# A minibinder against Planktothrix PilH

The target was protein PilH from Planktothrix, or possibly one domain of it.

Target sequence: MSTSWSNFNSLPSTTILVVDDSPDILFLVEAILQGAGYHVKCAENGYIALDQVKDSPPDLVIVDVMMPGLSGYDVIQRICQNSELPFIPILVMTACSFFEVKQESKGEANGVIYKPIDIDELLNQVNMMLKIKQKKTEHQRCSTFREKSA

Starting binder: QSLAELFEELKKTLKRKVPGNKRLMDIYIDMKVDYILWMEEVEKGPESEEHERELEEERRRIMRALKEFRPILEKAVAEYEASGGSSNNNN

The predicted pose of the binder on its target:
Amino acid sequence: MSTSWSNFNSLPSTTILVVDDSPDILFLVEAILQGAGYHVKCAENGYIALDQVKDSPPDLVIVDVMMPGLSGYDVIQRICQNSELPFIPILVMTACSFFEVKQESKGEANGVIYKPIDIDELLNQVNMMLKIKQKKTEHQRCSTFREKSA
Amino acid sequence: QSLAELFEELKKTLKRKVPGNKRLMDIYIDMKVDYILWMEEVEKGPESEEHERELEEERRRIMRALKEFRPILEKAVAEYEASGGSSNNNN
Repeated sequence: MSTSWSNFNSLPSTTILVVDDSPDILFLVEAILQGAGYHVKCAENGYIALDQVKDSPPDLVIVDVMMPGLSGYDVIQRICQNSELPFIPILVMTACSFFEVKQESKGEANGVIYKPIDIDELLNQVNMMLKIKQKKTEHQRCSTFREKSA
Repeated sequence: QSLAELFEELKKTLKRKVPGNKRLMDIYIDMKVDYILWMEEVEKGPESEEHERELEEERRRIMRALKEFRPILEKAVAEYEASGGSSNNNN
């Protein structure tokens, strides 16, 4: 699907990985994000998601936390603890309560999107996460707050 | 008066009272990004007295930005309501 993009050699290198065990959710979220001009990869479980992240780190991960086997919280933890990965912002996608997400993610999730999916909220959260990535990537693995804001 | 409460209040207003205003949403998102990054540094704890002062200075800067944004948002709300609540009327 091509858009009337005015700069063909700037095809978005922005790749978003969507992780959910529901094919209907994967299809819906993929369609929304592709319509906004993003490249999308899908994973139907946490193990596939981690393999894909290791093979080609995405610019953003959107993950459902309630999955059989390896939960979305386990996926978050493994991504955040892997020092060989660049910084990858994480959006939690869930039908669960706000308080449960905060407790179970131990603050490692960078944002939350609630089901049923609100298209505008999804796109705003994605925009926010990509800006966070951009700021952190400008200084590699720099951890000082000062260098981020220069 | 907390930063978290201010950000939540502004998000609700943007979403409910000036839906589709991409310019204001983008300004909000830029401020929210700075807040998220600031919170991450606060949660790690300051490494020195100088780092602690830098974190406090950034907190004040974010608070000022939010306070400056609020009247801009309130003006946009008034204009949206005066136009009958349609963002298409701005074009």

All structures and outcomes here were computed predictions, and no affinity was measured.

## Helix 2 and the target's lysines

In step 1, the Asp34→Gln + Glu41→Val variant's predicted grip on the target was looser than that of the starting binder, which remained the baseline. Binder Asp34 had formed a salt bridge with target Lys135, while binder Glu41 had no steady contact. The variant could not be placed reliably. Losing the charge pair was a plausible cause, though neither substitution was tested alone.

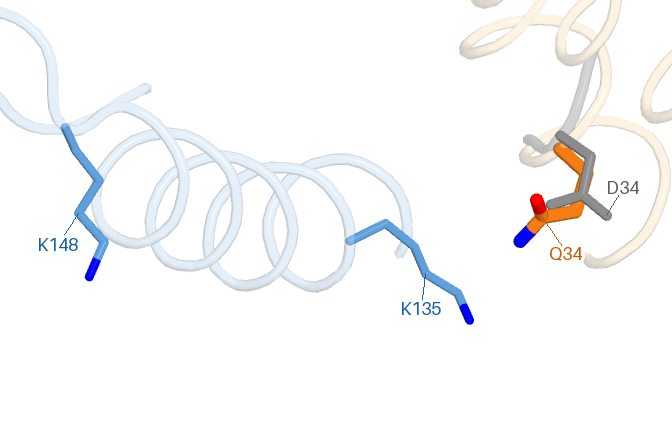
Asp34→Gln beside target Lys135 and Lys148, with the old side chain gray, the new one orange and target residues blue. Only one of the repeated predictions is pictured each time, with dashes for its possible hydrogen bonds; the text goes by what most predictions agree on, which may be fewer bonds.

Step 2 swapped in Lys32→Val + Val33→Trp + Leu37→Gln, and predicted binding ended up far weaker, with no dependable pose. Binder Lys32 had rested on target Met128, Val33 on target Met128, Ile132 and Lys135, and Leu37 on target Lys135 and Lys136. Tryptophan may have overfilled valine's space, while glutamine offered less nonpolar surface than leucine.

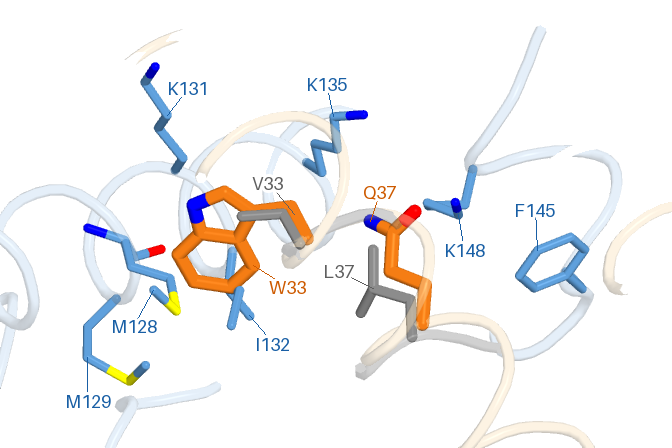
Val33→Trp + Leu37→Gln laid onto the baseline pose, near target Met128, Ile132 and Lys135.

Relative to the baseline, Trp38→Tyr + Lys44→Ser in step 3 gave roughly equivalent predicted binding and was not kept. Neither helix 2 position touched the target steadily before or after, which fitted the result.

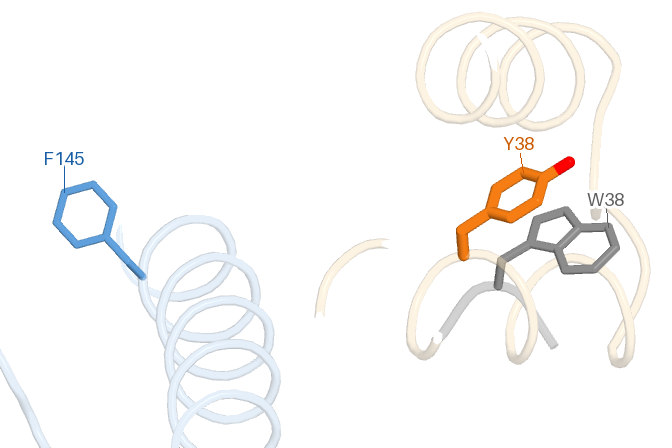
Trp38→Tyr with target Phe145.

With Met25→Gln + Asp30→Met + Glu40→Gln in step 4, the binder ranked far below the baseline in predicted binding, and its placement became uncertain. Binder Met25 had lain against target Asn124, while Asp30 and Glu40 had paired with target Lys131 and Lys136 respectively. Removing two negative charges probably spoiled the match to this lysine-rich stretch.

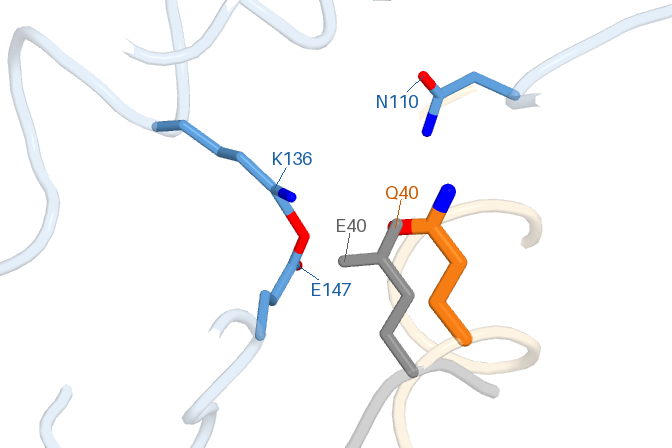
Glu40→Gln with target Asn110, Lys136 and Glu147.

## The middle of helix 2

In step 5, the Val33→Phe + Glu41→Asp + Glu58→Gln variant's modelled grip was far looser, and no reliable pose emerged. Of the three binder residues, only Val33 had made steady contact, with target Met128, Ile132 and Lys135. That suggested an aromatic ring was too bulky there, although the other substitutions could have affected the fold.

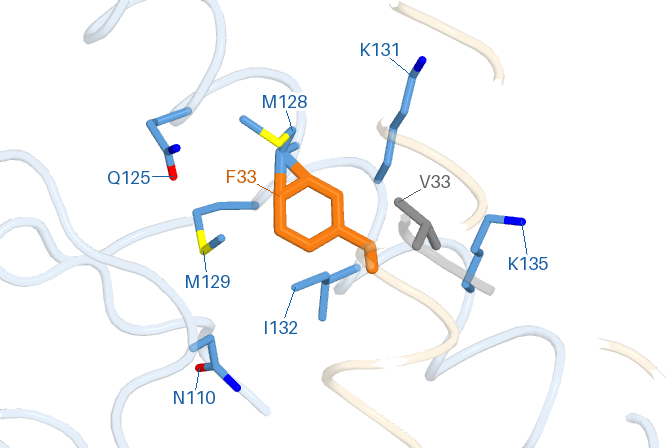
Val33→Phe among target Met128, Lys131, Ile132 and Lys135.

Swapping in Asp30→Gln + Lys32→Ile in step 6 left a far weaker predicted binder that could not be confidently positioned. Glutamine lacked the charge that had paired with target Lys131. Isoleucine, branched close to the backbone, may have fitted target Met128 less well than lysine's flexible chain had.

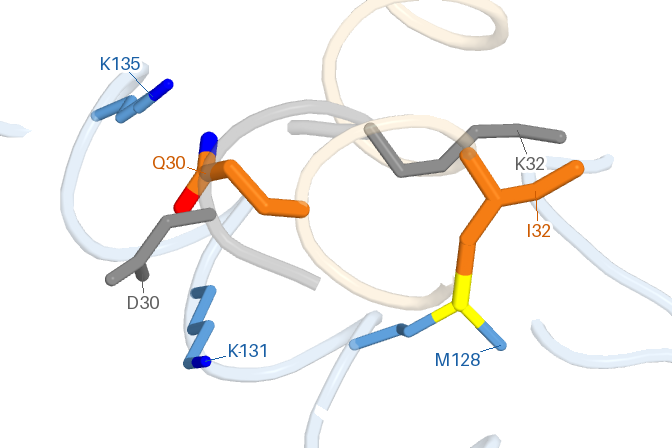
Asp30→Gln + Lys32→Ile with target Met128, Lys131 and Lys135.

Against the baseline, Ile29→Asp + Leu37→Gln + Glu58→Tyr in step 7 made a far poorer predicted binder, with no clear placement. Binder Ile29 had packed against target Asn124 and Met128, and Leu37 against target Lys135 and Lys136; position 58, in helix 3, had no steady partner. Making both packing residues polar probably hurt, since burying a charge against methionine is costly.

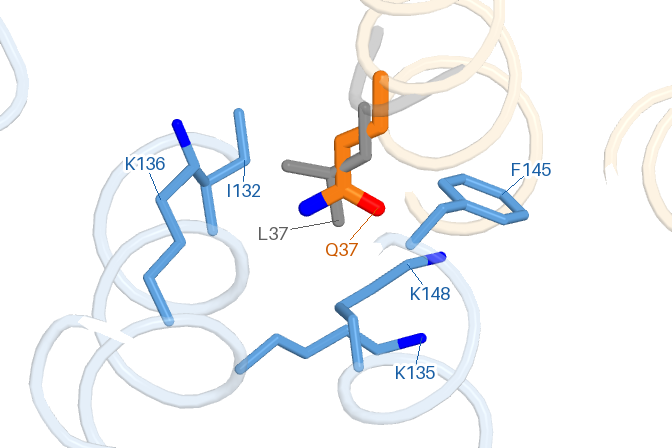
Leu37→Gln laid onto the baseline pose, near target Ile132, Lys135 and Lys136.

With Val33→Leu + Leu37→Glu + Glu41→Ser in step 8, expected binding fell far below the baseline, and the pose was unresolved. Even leucine may have crowded valine's place by target Met128 and Ile132. Glutamate offered a complementary charge to target Lys135 and Lys136, but binder Leu37 may have served better by covering their hydrocarbon stems.

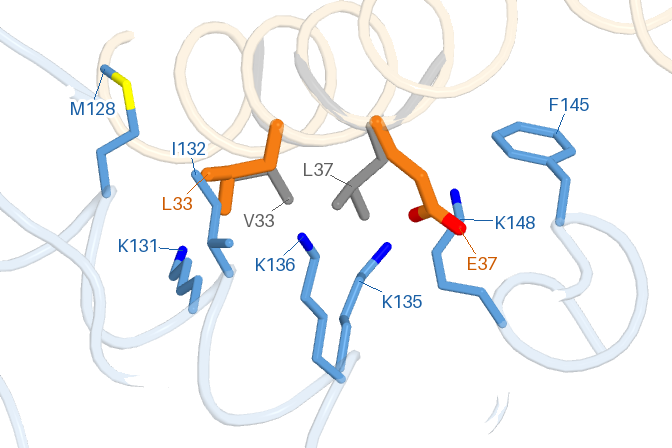
Val33→Leu + Leu37→Glu laid onto the baseline pose, near target Met128, Ile132, Lys135 and Lys136.

## Helix 1 and the neighboring face of helix 2

In step 9, the Lys15→Arg + Lys17→Arg + Lys32→Glu variant's predicted grip was tighter, and it became the baseline. Binder position 15, in helix 1, traded a salt bridge with target Asp118 for a glancing contact with target Glu121. Position 17 still had no steady partner, and Glu32 lay against target Met128 as lysine had. Elsewhere, binder Asp26 gained a hydrogen bond to target Asn127. That bond may have helped, but no single substitution could be credited.

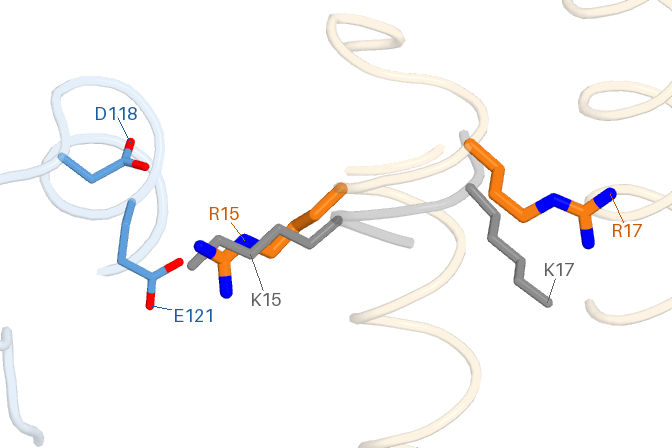
Lys15→Arg + Lys17→Arg with target Asp118 and Glu121.

Step 10 swapped in Asp26→Glu + Glu32→Lys + Ile72→Glu, and the design was predicted to bind much like the baseline, which stayed in place. The longer acid at position 26 kept aspartate's hydrogen bond to target Asn127 and its salt bridge with target Lys131. Binder Lys32 still met target Met128, and position 72, in helix 3, remained without steady contact. Binder Ile29 added packing against target Lys131, with no evident net benefit.

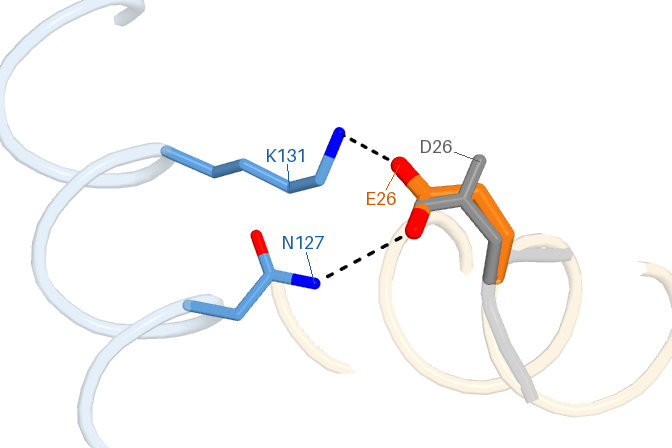
Asp26→Glu with target Asn127 and Lys131, the old binder laid onto the new pose.

Relative to the baseline, Met25→His + Ile29→Leu + Asp30→Trp in step 11 made a far poorer predicted binder, lacking a trustworthy pose. The first two substitutions reshaped side chains that had covered target Asn124 and Met128. The third replaced an acidic partner of target Lys131 with a large neutral ring. Poor fit, lost charge or both could have been responsible.

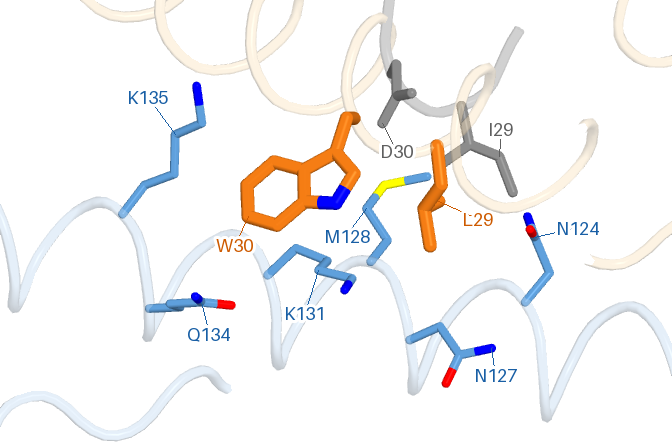
Ile29→Leu + Asp30→Trp near target Asn124, Asn127, Met128 and Lys131.

With Lys11→Met + Asp26→Thr + Glu40→Asn in step 12, computed binding ranked far below the baseline, and the binder's position was uncertain. The original residues had formed salt bridges with target Glu121, Lys131 and Lys136 respectively, and binder Asp26 had also hydrogen-bonded to target Asn127. Three neutral replacements probably gave up too much electrostatic attraction.

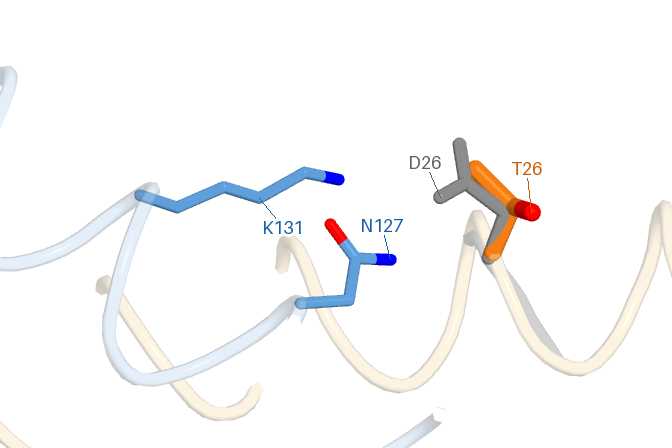
Asp26→Thr laid onto the baseline pose, with target Asn127 and Lys131.

In step 13, the Lys11→Tyr + Ile27→Arg variant's modelled grip was tighter, making it the new baseline. In place of lysine's salt bridge with target Glu121, binder Tyr11 packed against that residue and hydrogen-bonded to both it and target Asn124. Binder Arg15 gained a salt bridge with target Glu121, and Ile29 gained packing against target Asn127. Position 27 had no steady contact in either form, so tyrosine's combination of ring and hydroxyl was the likelier explanation, though it was never isolated.

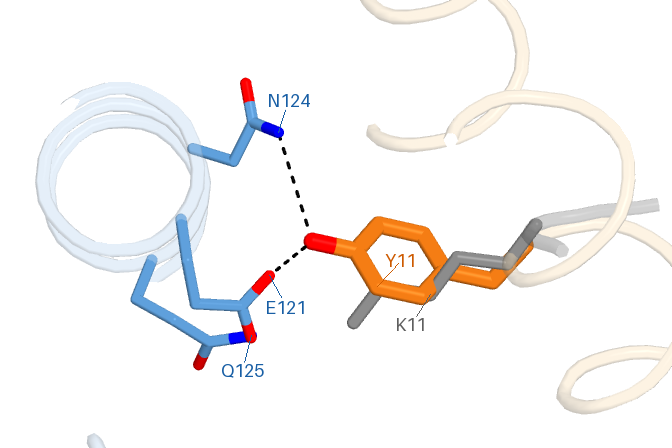
Lys11→Tyr with target Glu121, Asn124 and Gln125.

Swapping in Tyr11→His + Ile29→Trp + Glu40→Tyr in step 14 produced a far weaker predicted binder with no reliable placement. Histidine may have been too short to reproduce tyrosine's hydrogen bonds, and tryptophan too large for isoleucine's space among target Asn124, Asn127 and Met128. The charge that had paired with target Lys136 was also gone.

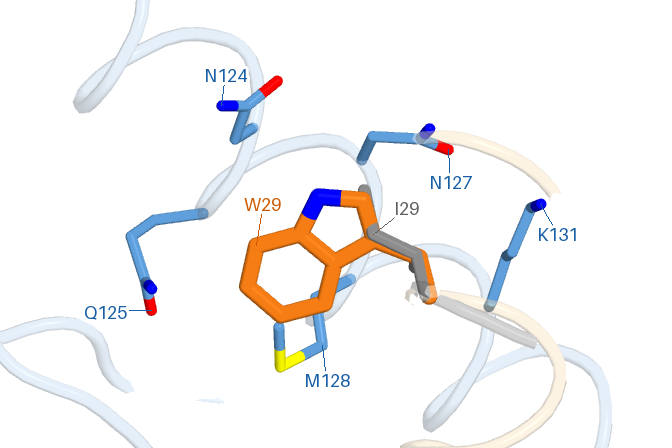
Ile29→Trp laid onto the baseline pose, near target Asn124, Asn127 and Met128.

Compared with the baseline, Met25→Leu + Asp30→His + Glu40→Ser in step 15 made a far poorer predicted binder, whose pose was unclear. Like step 4, it altered the side chain against target Asn124 and removed acids facing target Lys131 and Lys136. Keeping position 25 hydrophobic did not rescue the combination, which pointed toward the lost charges without excluding a need for methionine.

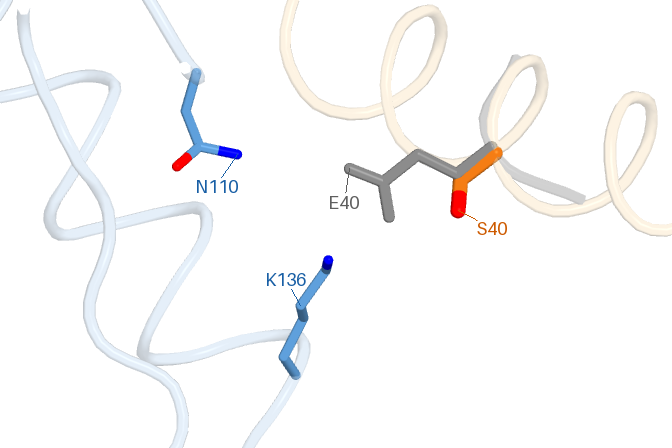
Glu40→Ser laid onto the baseline pose, with target Asn110 and Lys136.

## Around target Met128

With Leu3→Met + Glu32→Lys + Ala78→Arg in step 16, the design ranked above the baseline in predicted binding and replaced it. Binder position 32 lay against target Met128 with either charge, while positions 3 and 78, in helices 1 and 3, had no steady contact before or after. The contacts did not explain the gain, and the same return to lysine had been part of an even result in step 10.

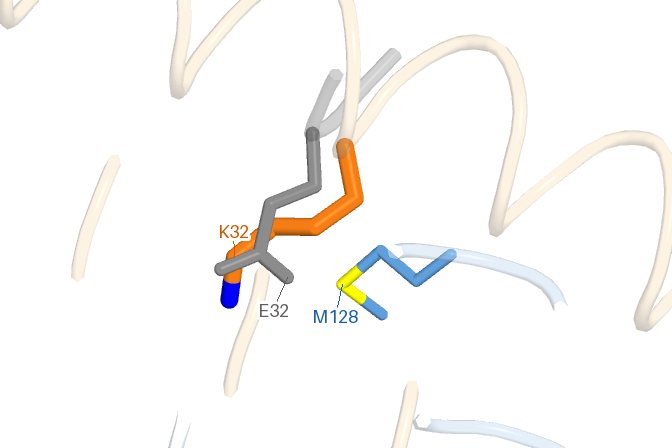
Glu32→Lys with target Met128.

In step 17, the Tyr28→Trp + Met39→Ala + Arg64→Glu variant's predicted grip was about as tight as before, and it was not adopted. None of the original residues had touched the target steadily, and only the new Trp28 did, against target Met128. That extra packing either added little or was offset by the other substitutions.

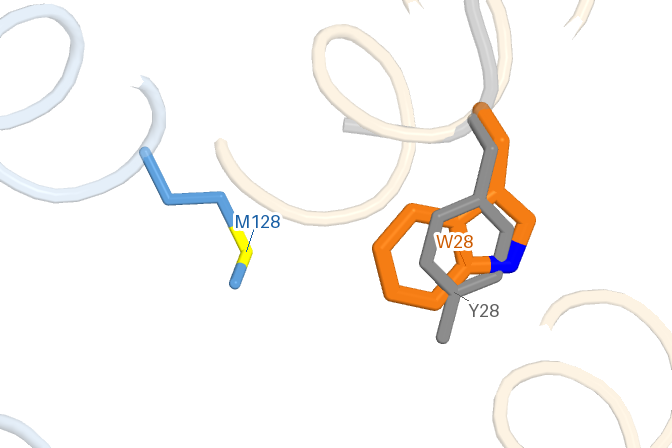
Tyr28→Trp with target Met128.

## The whole interface

The best design came from step 16 and was predicted to bind far better than the start, with a confidently modelled interface. It carried Leu3→Met + Lys11→Tyr + Lys15→Arg + Lys17→Arg + Ile27→Arg + Ala78→Arg, with position 32 back at lysine.

Final binder: QSMAELFEELYKTLRRRVPGNKRLMDRYIDMKVDYILWMEEVEKGPESEEHERELEEERRRIMRALKEFRPILEKAVREYEASGGSSNNNN

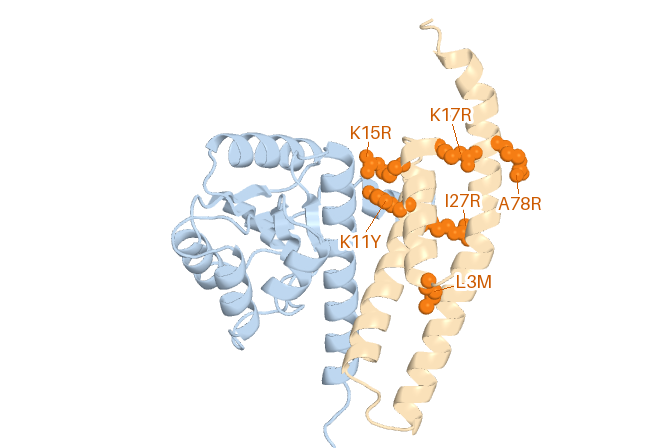
The final complex, with the target pale blue, the binder pale orange and side chains that differ from the start as orange spheres.

The predictions favored a nonpolar strip along binder helix 2. Met25 covered target Asn124, while binder Ile29, Val33 and Ile36 gathered around target Met128, the last two also reaching target Ile132. Binder Leu37 lay against target Lys135 and Lys136, and position 32 accommodated a flexible chain of either charge beside target Met128.

Along that strip, they favored acids at binder positions 30, 34 and 40, facing target Lys131, Lys135 and Lys136 respectively. On helix 1, the preferred arrangement had Tyr11 hydrogen-bonding to target Glu121 and Asn124, and Arg15 pairing with target Asp118 and Glu121.

The changes to avoid, on these predictions, were neutralizing those acids, placing aromatic bulk at binder position 29 or 33, and making position 29 or 37 polar. Even leucine at 29 or 33 appeared only in much weaker predicted binders. Every step combined substitutions, so each single-position preference remained an inference.